# An antibody Fv against Hahella FlgN

Target, the flagellar protein FlgN from Hahella: MNTLEAQRCRLQEELALAEKELEELLRTPNPNKTMVNFYSDLLVRNRELIRMIDTHLSQSSHWITDRANSIAKLADGVA

Starting antibody Fv: VH: EVQLVESGGNLVQPGGSLRLSCEVSGFTISKYMMSWVRQAPGQGLEWLSIITRFKITFYAESVKDRFTISRPDSKNTLYLQMNSLRAEDTGTYFCARLNIKSDYGMDVWGQGTTVTVSS VL: DIQMTQSPSSLSASVGDRVTITCQASQDIDKYLNWYQQKPGKAPKLLIYGASSLHTGVSSKFSGSGSGTHFTLTISSLQPEDIATYYCQQNYDFTSSFGGGTKVEIK

Here is the predicted structure of the unmutated complex.
């Protein structure tokens, strides 16, 4: 769970940098096609990986939320 | 002023190791692709390695698996770790900045640091 | 691997001459070719990028042309300060290979 969140954060940072570089590259008069393709493919890949992590975290979030609620009920009984 | 300063060149024996440093001033190193290029005495320029803004690395076949380019986030410095050095690695080592506005041309170079691999 | 072949390997010309250096790529590299000047004992200096675009602060006596596999660098009027070795470099991919260089001298 926490490891996937750290990986997601890194992928999001890479995505932001790649978007900025691709934007800058496409503003040049004759952008290098190999570089454009490299960053475009990186964006597609990172967006797909983030989607997969978010789907998994959403499913696990239900499980984590249910456990947190159960723990909170125990803490209320103890407190 | 934009400037690159290489250091760490030395005399080493074959099979030895060296780490070269390239200190960057006048710009943030993580905003650019960076490269190492060498030049043997009396010879032409030989590209060695590139590190992208995302720390994705590429190497010339001649140095692959022996050299490692790196760029720690906490420093404004580029490194080249050189292992298993050979006589043919003798030369002047330059670091260079690649500029997206010049279609990734190497628009800034250091003055180089000299590595001699000799018994 | 993209190999870059420069010719001639050296040349000698008179002050005021028009000088042309050629560079051949082992495959189509579109126009992703840079030219550099290196004076003796100095670091290289970017002259031309994208085959024909003049880098900021570079004299317009330098011009580049070509695409695909054949490229030229032209010095319109050779002067003593142009004594140097000139290199082409492909940046079609990240391997950034250089040509062997052309040493330019004055007679």

The site spans a helical stretch of the target from E14 to L25, a loop containing T28, N30, P31 and N32, and a second helical stretch from K33 to L42. Antibody residues carry H: for the heavy chain or L: for the light chain, while target residues have no prefix. Numbering is sequential along each chain and follows no antibody scheme.

All structures and changes in binding here are predictions, not measurements. Each step modifies the running best and is compared with it.

## The CDR3 loops and CDR-L1

### Step 1

Problem: Does L:F94Y, in CDR-L3, do anything to predicted binding at all?

Solution: Yes, it weakens it. The substitution adds a hydroxyl to the ring. Neither the starting design nor the variant is placed reliably on the target, so contacts cannot explain the loss.

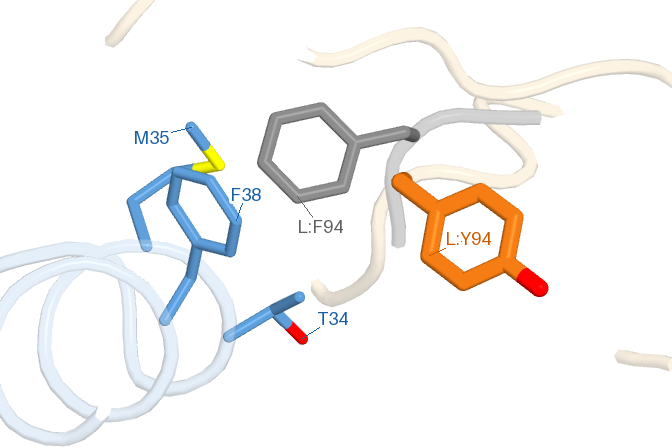
L:F94Y with target T34, M35 and F38; in close-ups the old side chain is gray, the new one orange and the target's residues blue. Dashes in these pictures mark polar contacts in a single prediction; the text goes by what most predictions agree on, which may be fewer bonds.

### Step 2

Problem: Is predicted binding worse or better with H:I100H, in CDR-H3?

Solution: Worse. A branched hydrocarbon becomes a polar ring. Nonpolar character may matter here, but the binding position is uncertain both before and after.

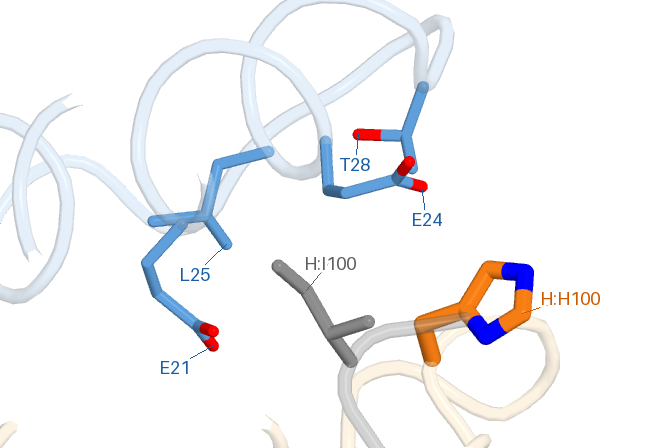
H:I100H with target E21, E24, L25 and T28.

### Step 3

Problem: I need a binder predicted to be at least as good as the running best. Does L:F94R clear that bar?

Solution: No, it falls short. The aromatic ring gives way to a flexible, positively charged chain, and there is still no dependable pose from which to read a cause.

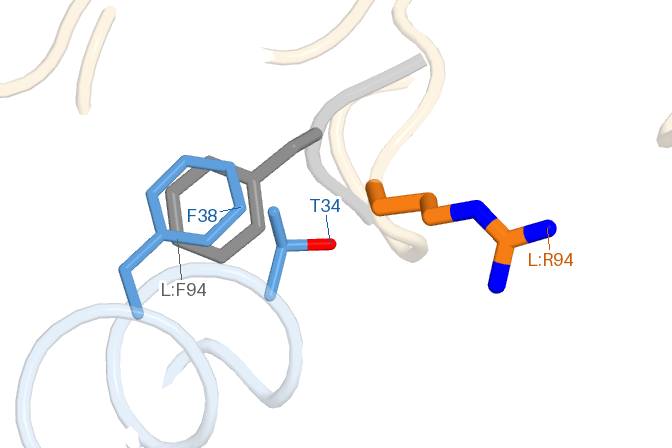
L:F94R with target T34 and F38, the old binder laid onto the new pose.

### Step 4

Problem: Does H:D103Y, in CDR-H3, change predicted binding?

Solution: Yes, it weakens it. A small acid becomes a bulky aromatic. With both poses unsettled, the lost charge and the added size cannot be told apart as causes.

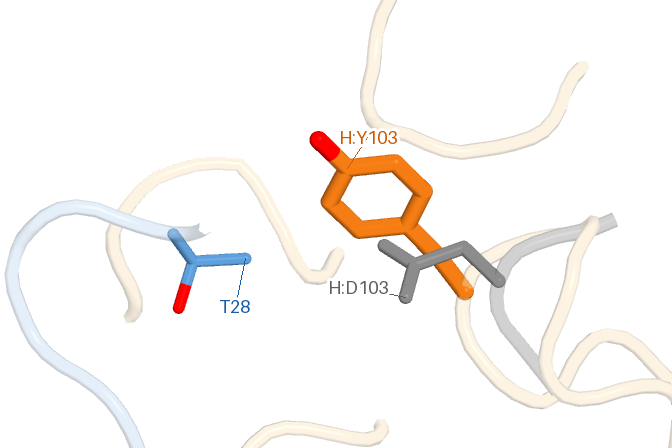
H:D103Y with target T28, the old binder laid onto the new pose.

### Step 5

Problem: Is modelled binding worse or better with L:Y32R, in CDR-L1?

Solution: Better, and the variant becomes the running best. The antibody now takes a defined position, with L:R32 hydrogen bonding to the backbone of N30 and P31 and resting against N32. Arginine has a long reach and several hydrogen bond donors, which suit the exposed carbonyls of a loop. This grip plausibly anchors the complex.

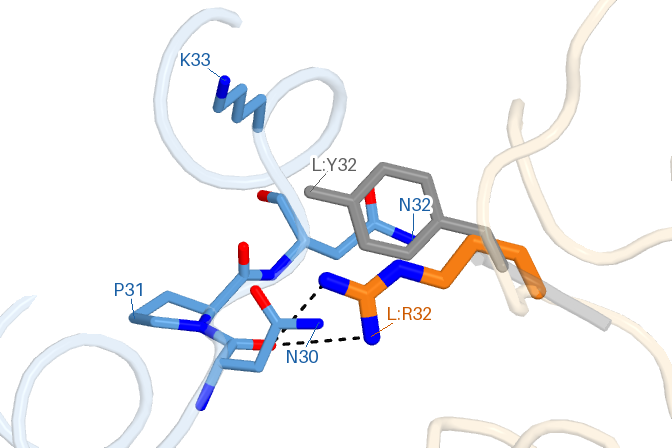
L:Y32R with target N30, P31, N32 and K33.

### Step 6

Problem: Is L:F94I expected to match or beat the running best?

Solution: No, it falls far short. L:F94 lies against M35 and F38, and with isoleucine the pose becomes unreliable. Both side chains are hydrophobic, so the likely difference is shape: a broad, flat ring can cover methionine and phenylalanine in a way that a short, branched chain cannot.

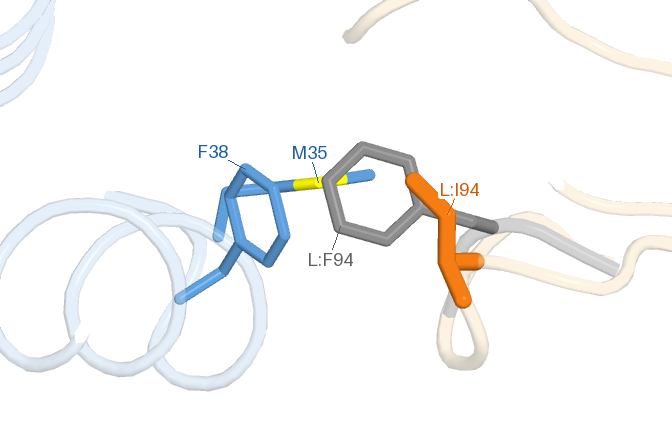
L:F94I with target M35 and F38, the variant laid onto the earlier design's pose.

### Step 7

Problem: Do H:I56V, in CDR-H2, and L:F94L together affect predicted binding?

Solution: Yes, they weaken it greatly. H:I56 touches F38 and L42, L:F94 touches M35 and F38, and the variant has no settled position. Both substitutions shrink side chains around F38, which may loosen that hydrophobic cluster, though neither can be blamed alone.

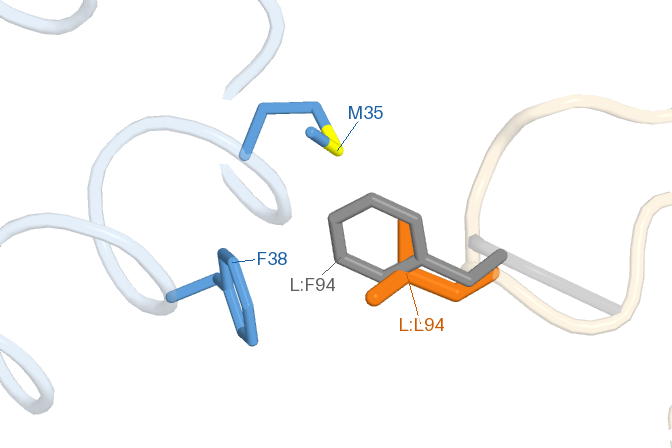
L:F94L with target M35 and F38.

### Step 8

Problem: Is computed binding worse or better with L:D30P, in CDR-L1?

Solution: Much worse. L:D30 only grazes target N30, too little to explain why the pose is lost. Proline restricts the backbone and removes an amide hydrogen, so it may distort the loop that presents L:R32.

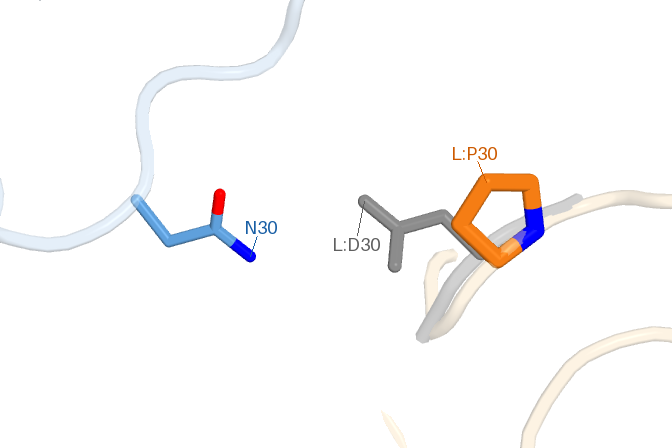
L:D30P with target N30, the variant laid onto the earlier design's pose.

## The heavy chain and CDR-L3 along the helices

### Step 9

Problem: Does the variant with H:F54L, in CDR-H2, and H:Y104D, in CDR-H3, reach the predicted level of the running best?

Solution: Yes, and far surpasses it, so both substitutions are carried forward. H:F54 contacts E14, L17, A18, Y39 and L42, whereas leucine keeps L17, A18 and Y39. H:Y104 hydrogen bonds to E21 and leans on M35, whereas aspartate merely brushes M35.

These thinner contacts do not explain the gain. Smaller side chains may let the antibody seat more comfortably, but the credit belongs to the pair.

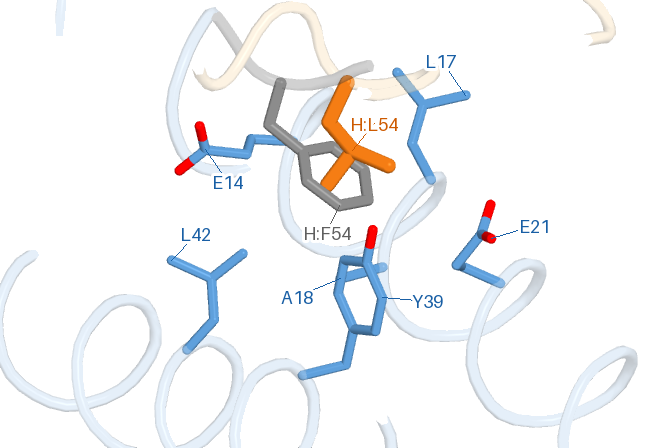
H:F54L with target E14, L17, A18, E21, Y39 and L42.

### Step 10

Problem: Do H:M33I, in CDR-H1, and H:F58Q, in CDR-H2, do anything to modelled binding?

Solution: Yes, they weaken it sharply. H:M33 makes light contact with M35 and H:F58 sits against F38, but the variant cannot be placed with confidence. Glutamine gives up an aromatic pairing, and isoleucine branches close to the backbone, so either could be responsible.

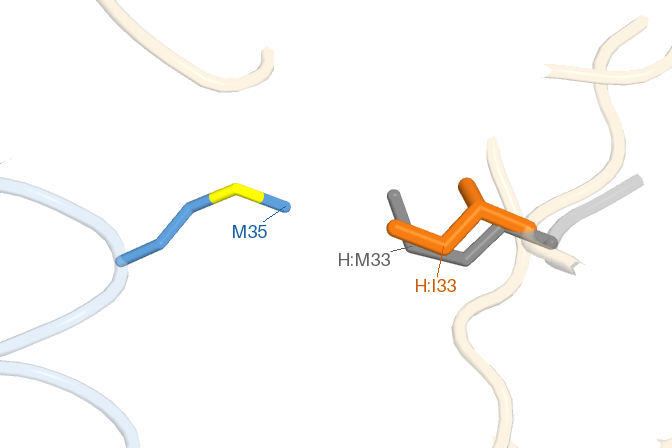
H:M33I with target M35.

### Step 11

Problem: Is predicted binding worse or better with L:N91Q and L:F94L, both in CDR-L3?

Solution: Much worse, and the pose is no longer dependable. In the running best, L:N91 makes a backbone hydrogen bond with N32, and L:F94 covers M35, F38 and Y39. Losing the ring fits the earlier results at L:94, although the longer glutamine could also disturb the loop.

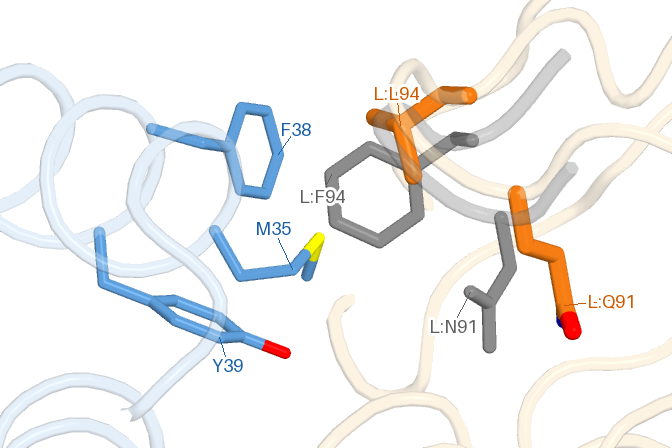
L:F94L and L:N91Q with target M35, F38 and Y39.

### Step 12

Problem: I need predicted binding no weaker than that of the running best. Does H:F58Y deliver it?

Solution: No, it falls far short. Phenylalanine sits firmly against F38, while tyrosine only skims it. Elsewhere, H:R53 gains contact with E21 and H:D104 with M35, but H:R53 also comes close to the like charge of K20. The hydroxyl may shift the interface, loosening the aromatic contact and introducing repulsion.

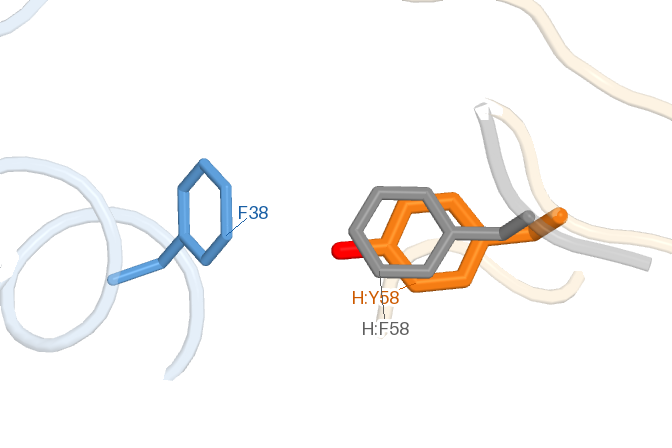
H:F58Y with target F38.

### Step 13

Problem: Does L:T95V, in CDR-L3, alter computed binding?

Solution: Yes, it strengthens it, and the substitution joins the running best. Neither threonine nor valine has a lasting contact with the target, but nearby L:D93 now rests against T34. Swapping a hydroxyl for a methyl preserves the branched shape, so the benefit is probably indirect, through how the loop sits.

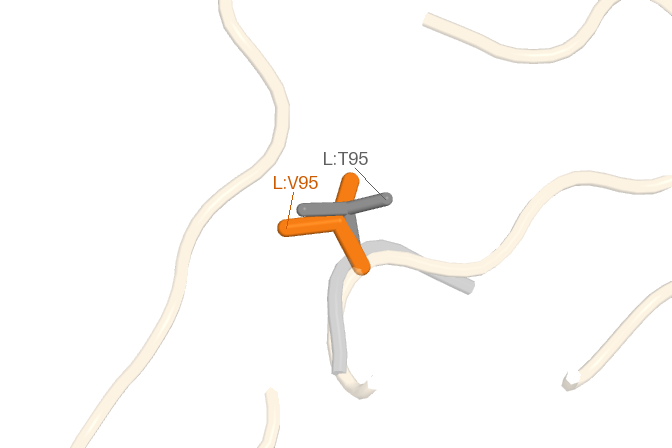
L:T95V, with no target residue close enough to be drawn.

### Step 14

Problem: Is expected binding worse or better with H:R53N, in CDR-H2?

Solution: Much worse. H:R53 forms salt bridges with E21 and E24, neighbors on one face of the helix, and with asparagine the pose becomes uncertain. A short, neutral amide offers neither the reach nor the charge that this acidic patch appears to need.

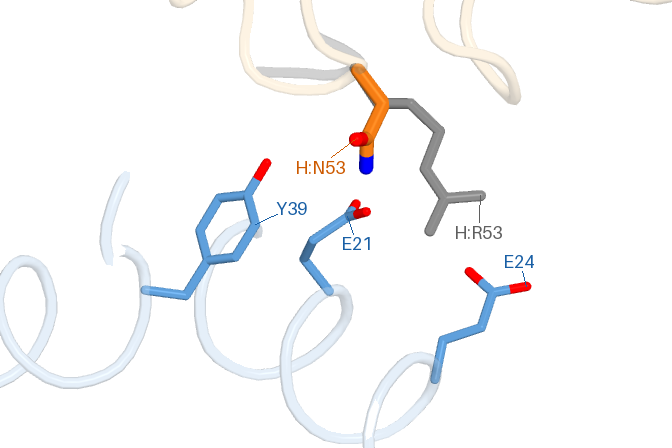
H:R53N with target E21, E24 and Y39, the variant laid onto the earlier design's pose.

### Step 15

Problem: In the present background, is L:F94I predicted to equal or exceed the running best?

Solution: No, it falls far short, as in step 6. The ring's contacts with M35, F38 and Y39 give way to an unresolved pose. The gains made elsewhere apparently cannot make up for this aromatic surface.

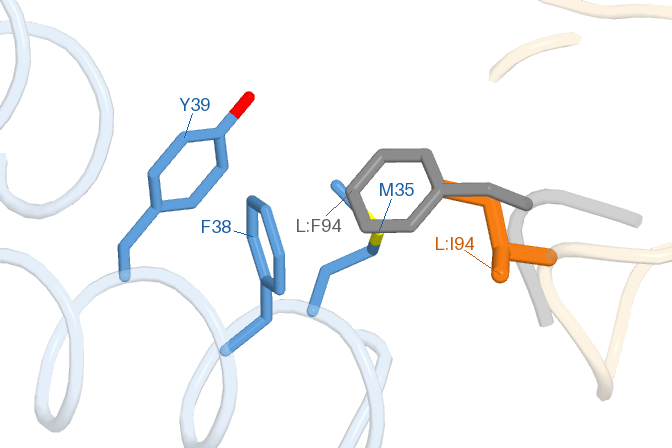
L:F94I with target M35, F38 and Y39.

### Step 16

Problem: Do H:I100V and L:Y92Q, in the two CDR3 loops, move predicted binding at all?

Solution: Yes, they weaken it, though a defined pose remains. H:I100 nestles against E24, L25 and T28, while the shorter valine just reaches E24. At L:92, the backbone hydrogen bond switches from T34 to N32. Lost packing is a reasonable explanation, but the light chain change may contribute too.

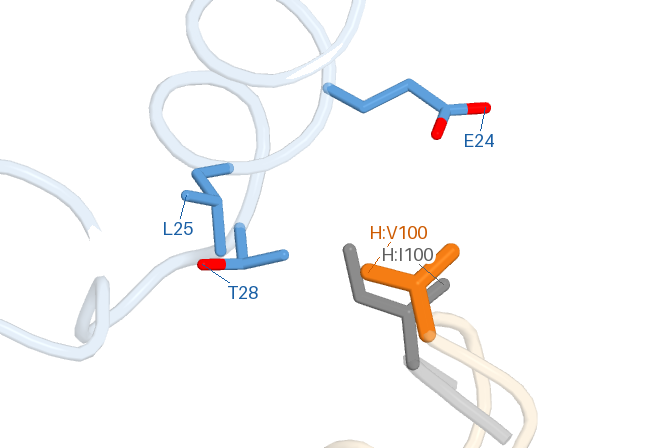
H:I100V with target E24, L25 and T28.

### Step 17

Problem: Is modelled binding worse or better with H:R53Q and L:N91D?

Solution: Much worse, with no trustworthy pose. Glutamine cannot reproduce the salt bridges from H:R53 to E21 and E24, which echoes step 14. Aspartate adds a charge where L:N91 makes its backbone hydrogen bond with N32, and its share of the loss is unknown.

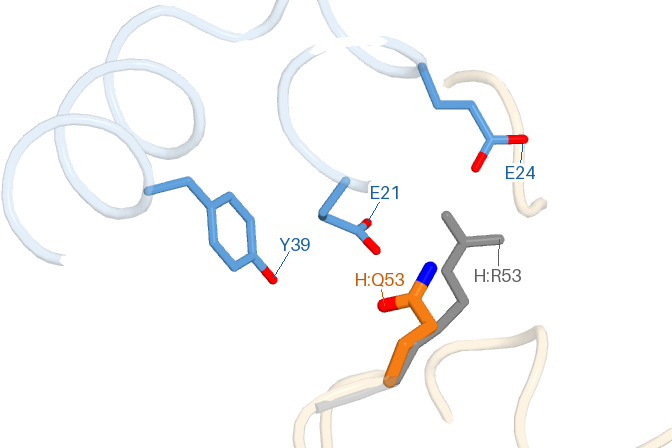
H:R53Q with target E21, E24 and Y39, the variant laid onto the earlier design's pose.

### Step 18

Problem: I need a binder computed to be at least as good as the running best. Does H:L54D with H:I100V qualify?

Solution: No, it falls far short, and the pose is lost. H:L54 lies against L17, A18, E21 and Y39, so aspartate would put a negative charge on a largely nonpolar patch beside a glutamate. Valine also shortens the side chain that meets E24, L25 and T28. A pose survives with H:I100V in step 16, which points toward the aspartate without isolating it.

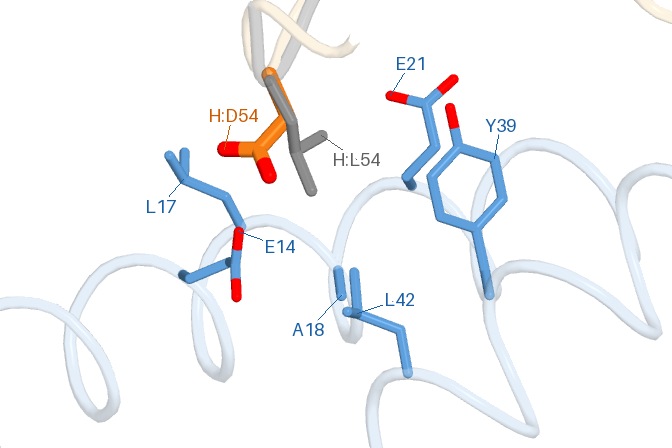
H:L54D with target E14, L17, A18, E21, Y39 and L42, the variant laid onto the earlier design's pose.

## The whole interface

The best design overall comes from step 13 and carries L:Y32R, H:F54L, H:Y104D and L:T95V. It is predicted to bind far better than the start, with moderate confidence in the modelled interface.

Final sequence: VH: EVQLVESGGNLVQPGGSLRLSCEVSGFTISKYMMSWVRQAPGQGLEWLSIITRLKITFYAESVKDRFTISRPDSKNTLYLQMNSLRAEDTGTYFCARLNIKSDDGMDVWGQGTTVTVSS VL: DIQMTQSPSSLSASVGDRVTITCQASQDIDKRLNWYQQKPGKAPKLLIYGASSLHTGVSSKFSGSGSGTHFTLTISSLQPEDIATYYCQQNYDFVSSFGGGTKVEIK

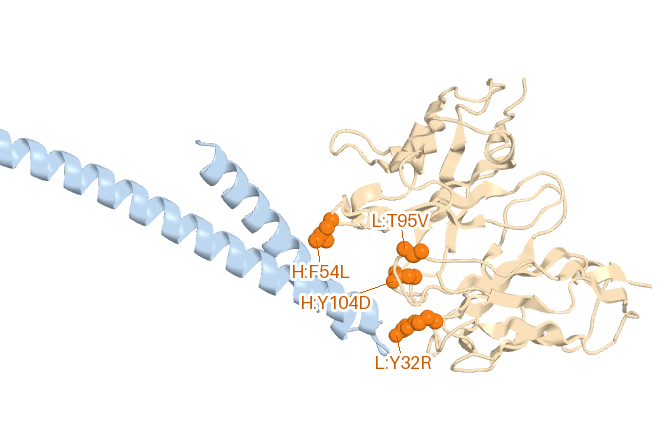
The whole final complex, with the target pale blue, the binder pale orange and the side chains that differ from the start as orange spheres.

What does this target want from a binder? At its loop, the predictions favor a long hydrogen bond donor, L:R32, reaching the backbone of N30 and P31. Backbone hydrogen bonds from L:N91 to N32 and L:Y92 to T34 sit alongside it. At E21 and E24, they favor the long, positively charged H:R53.

On the hydrophobic surface of M35, F38 and Y39, they favor plain phenylalanine rings at L:94 and H:58, with H:I56 and H:M33 adding contact. Aliphatic side chains suit H:54, against L17 and A18, and H:100, against L25 and T28, although H:L54 is supported only in combination with H:D104. Valine at L:95 seems to help without touching the target.

The predictions argue against tyrosine in place of either phenylalanine, isoleucine or arginine at L:94, a neutral amide at H:53 and proline at L:30. On less certain evidence, they also disfavor an acid at H:54, a shorter or polar residue at H:100 and tyrosine at H:103.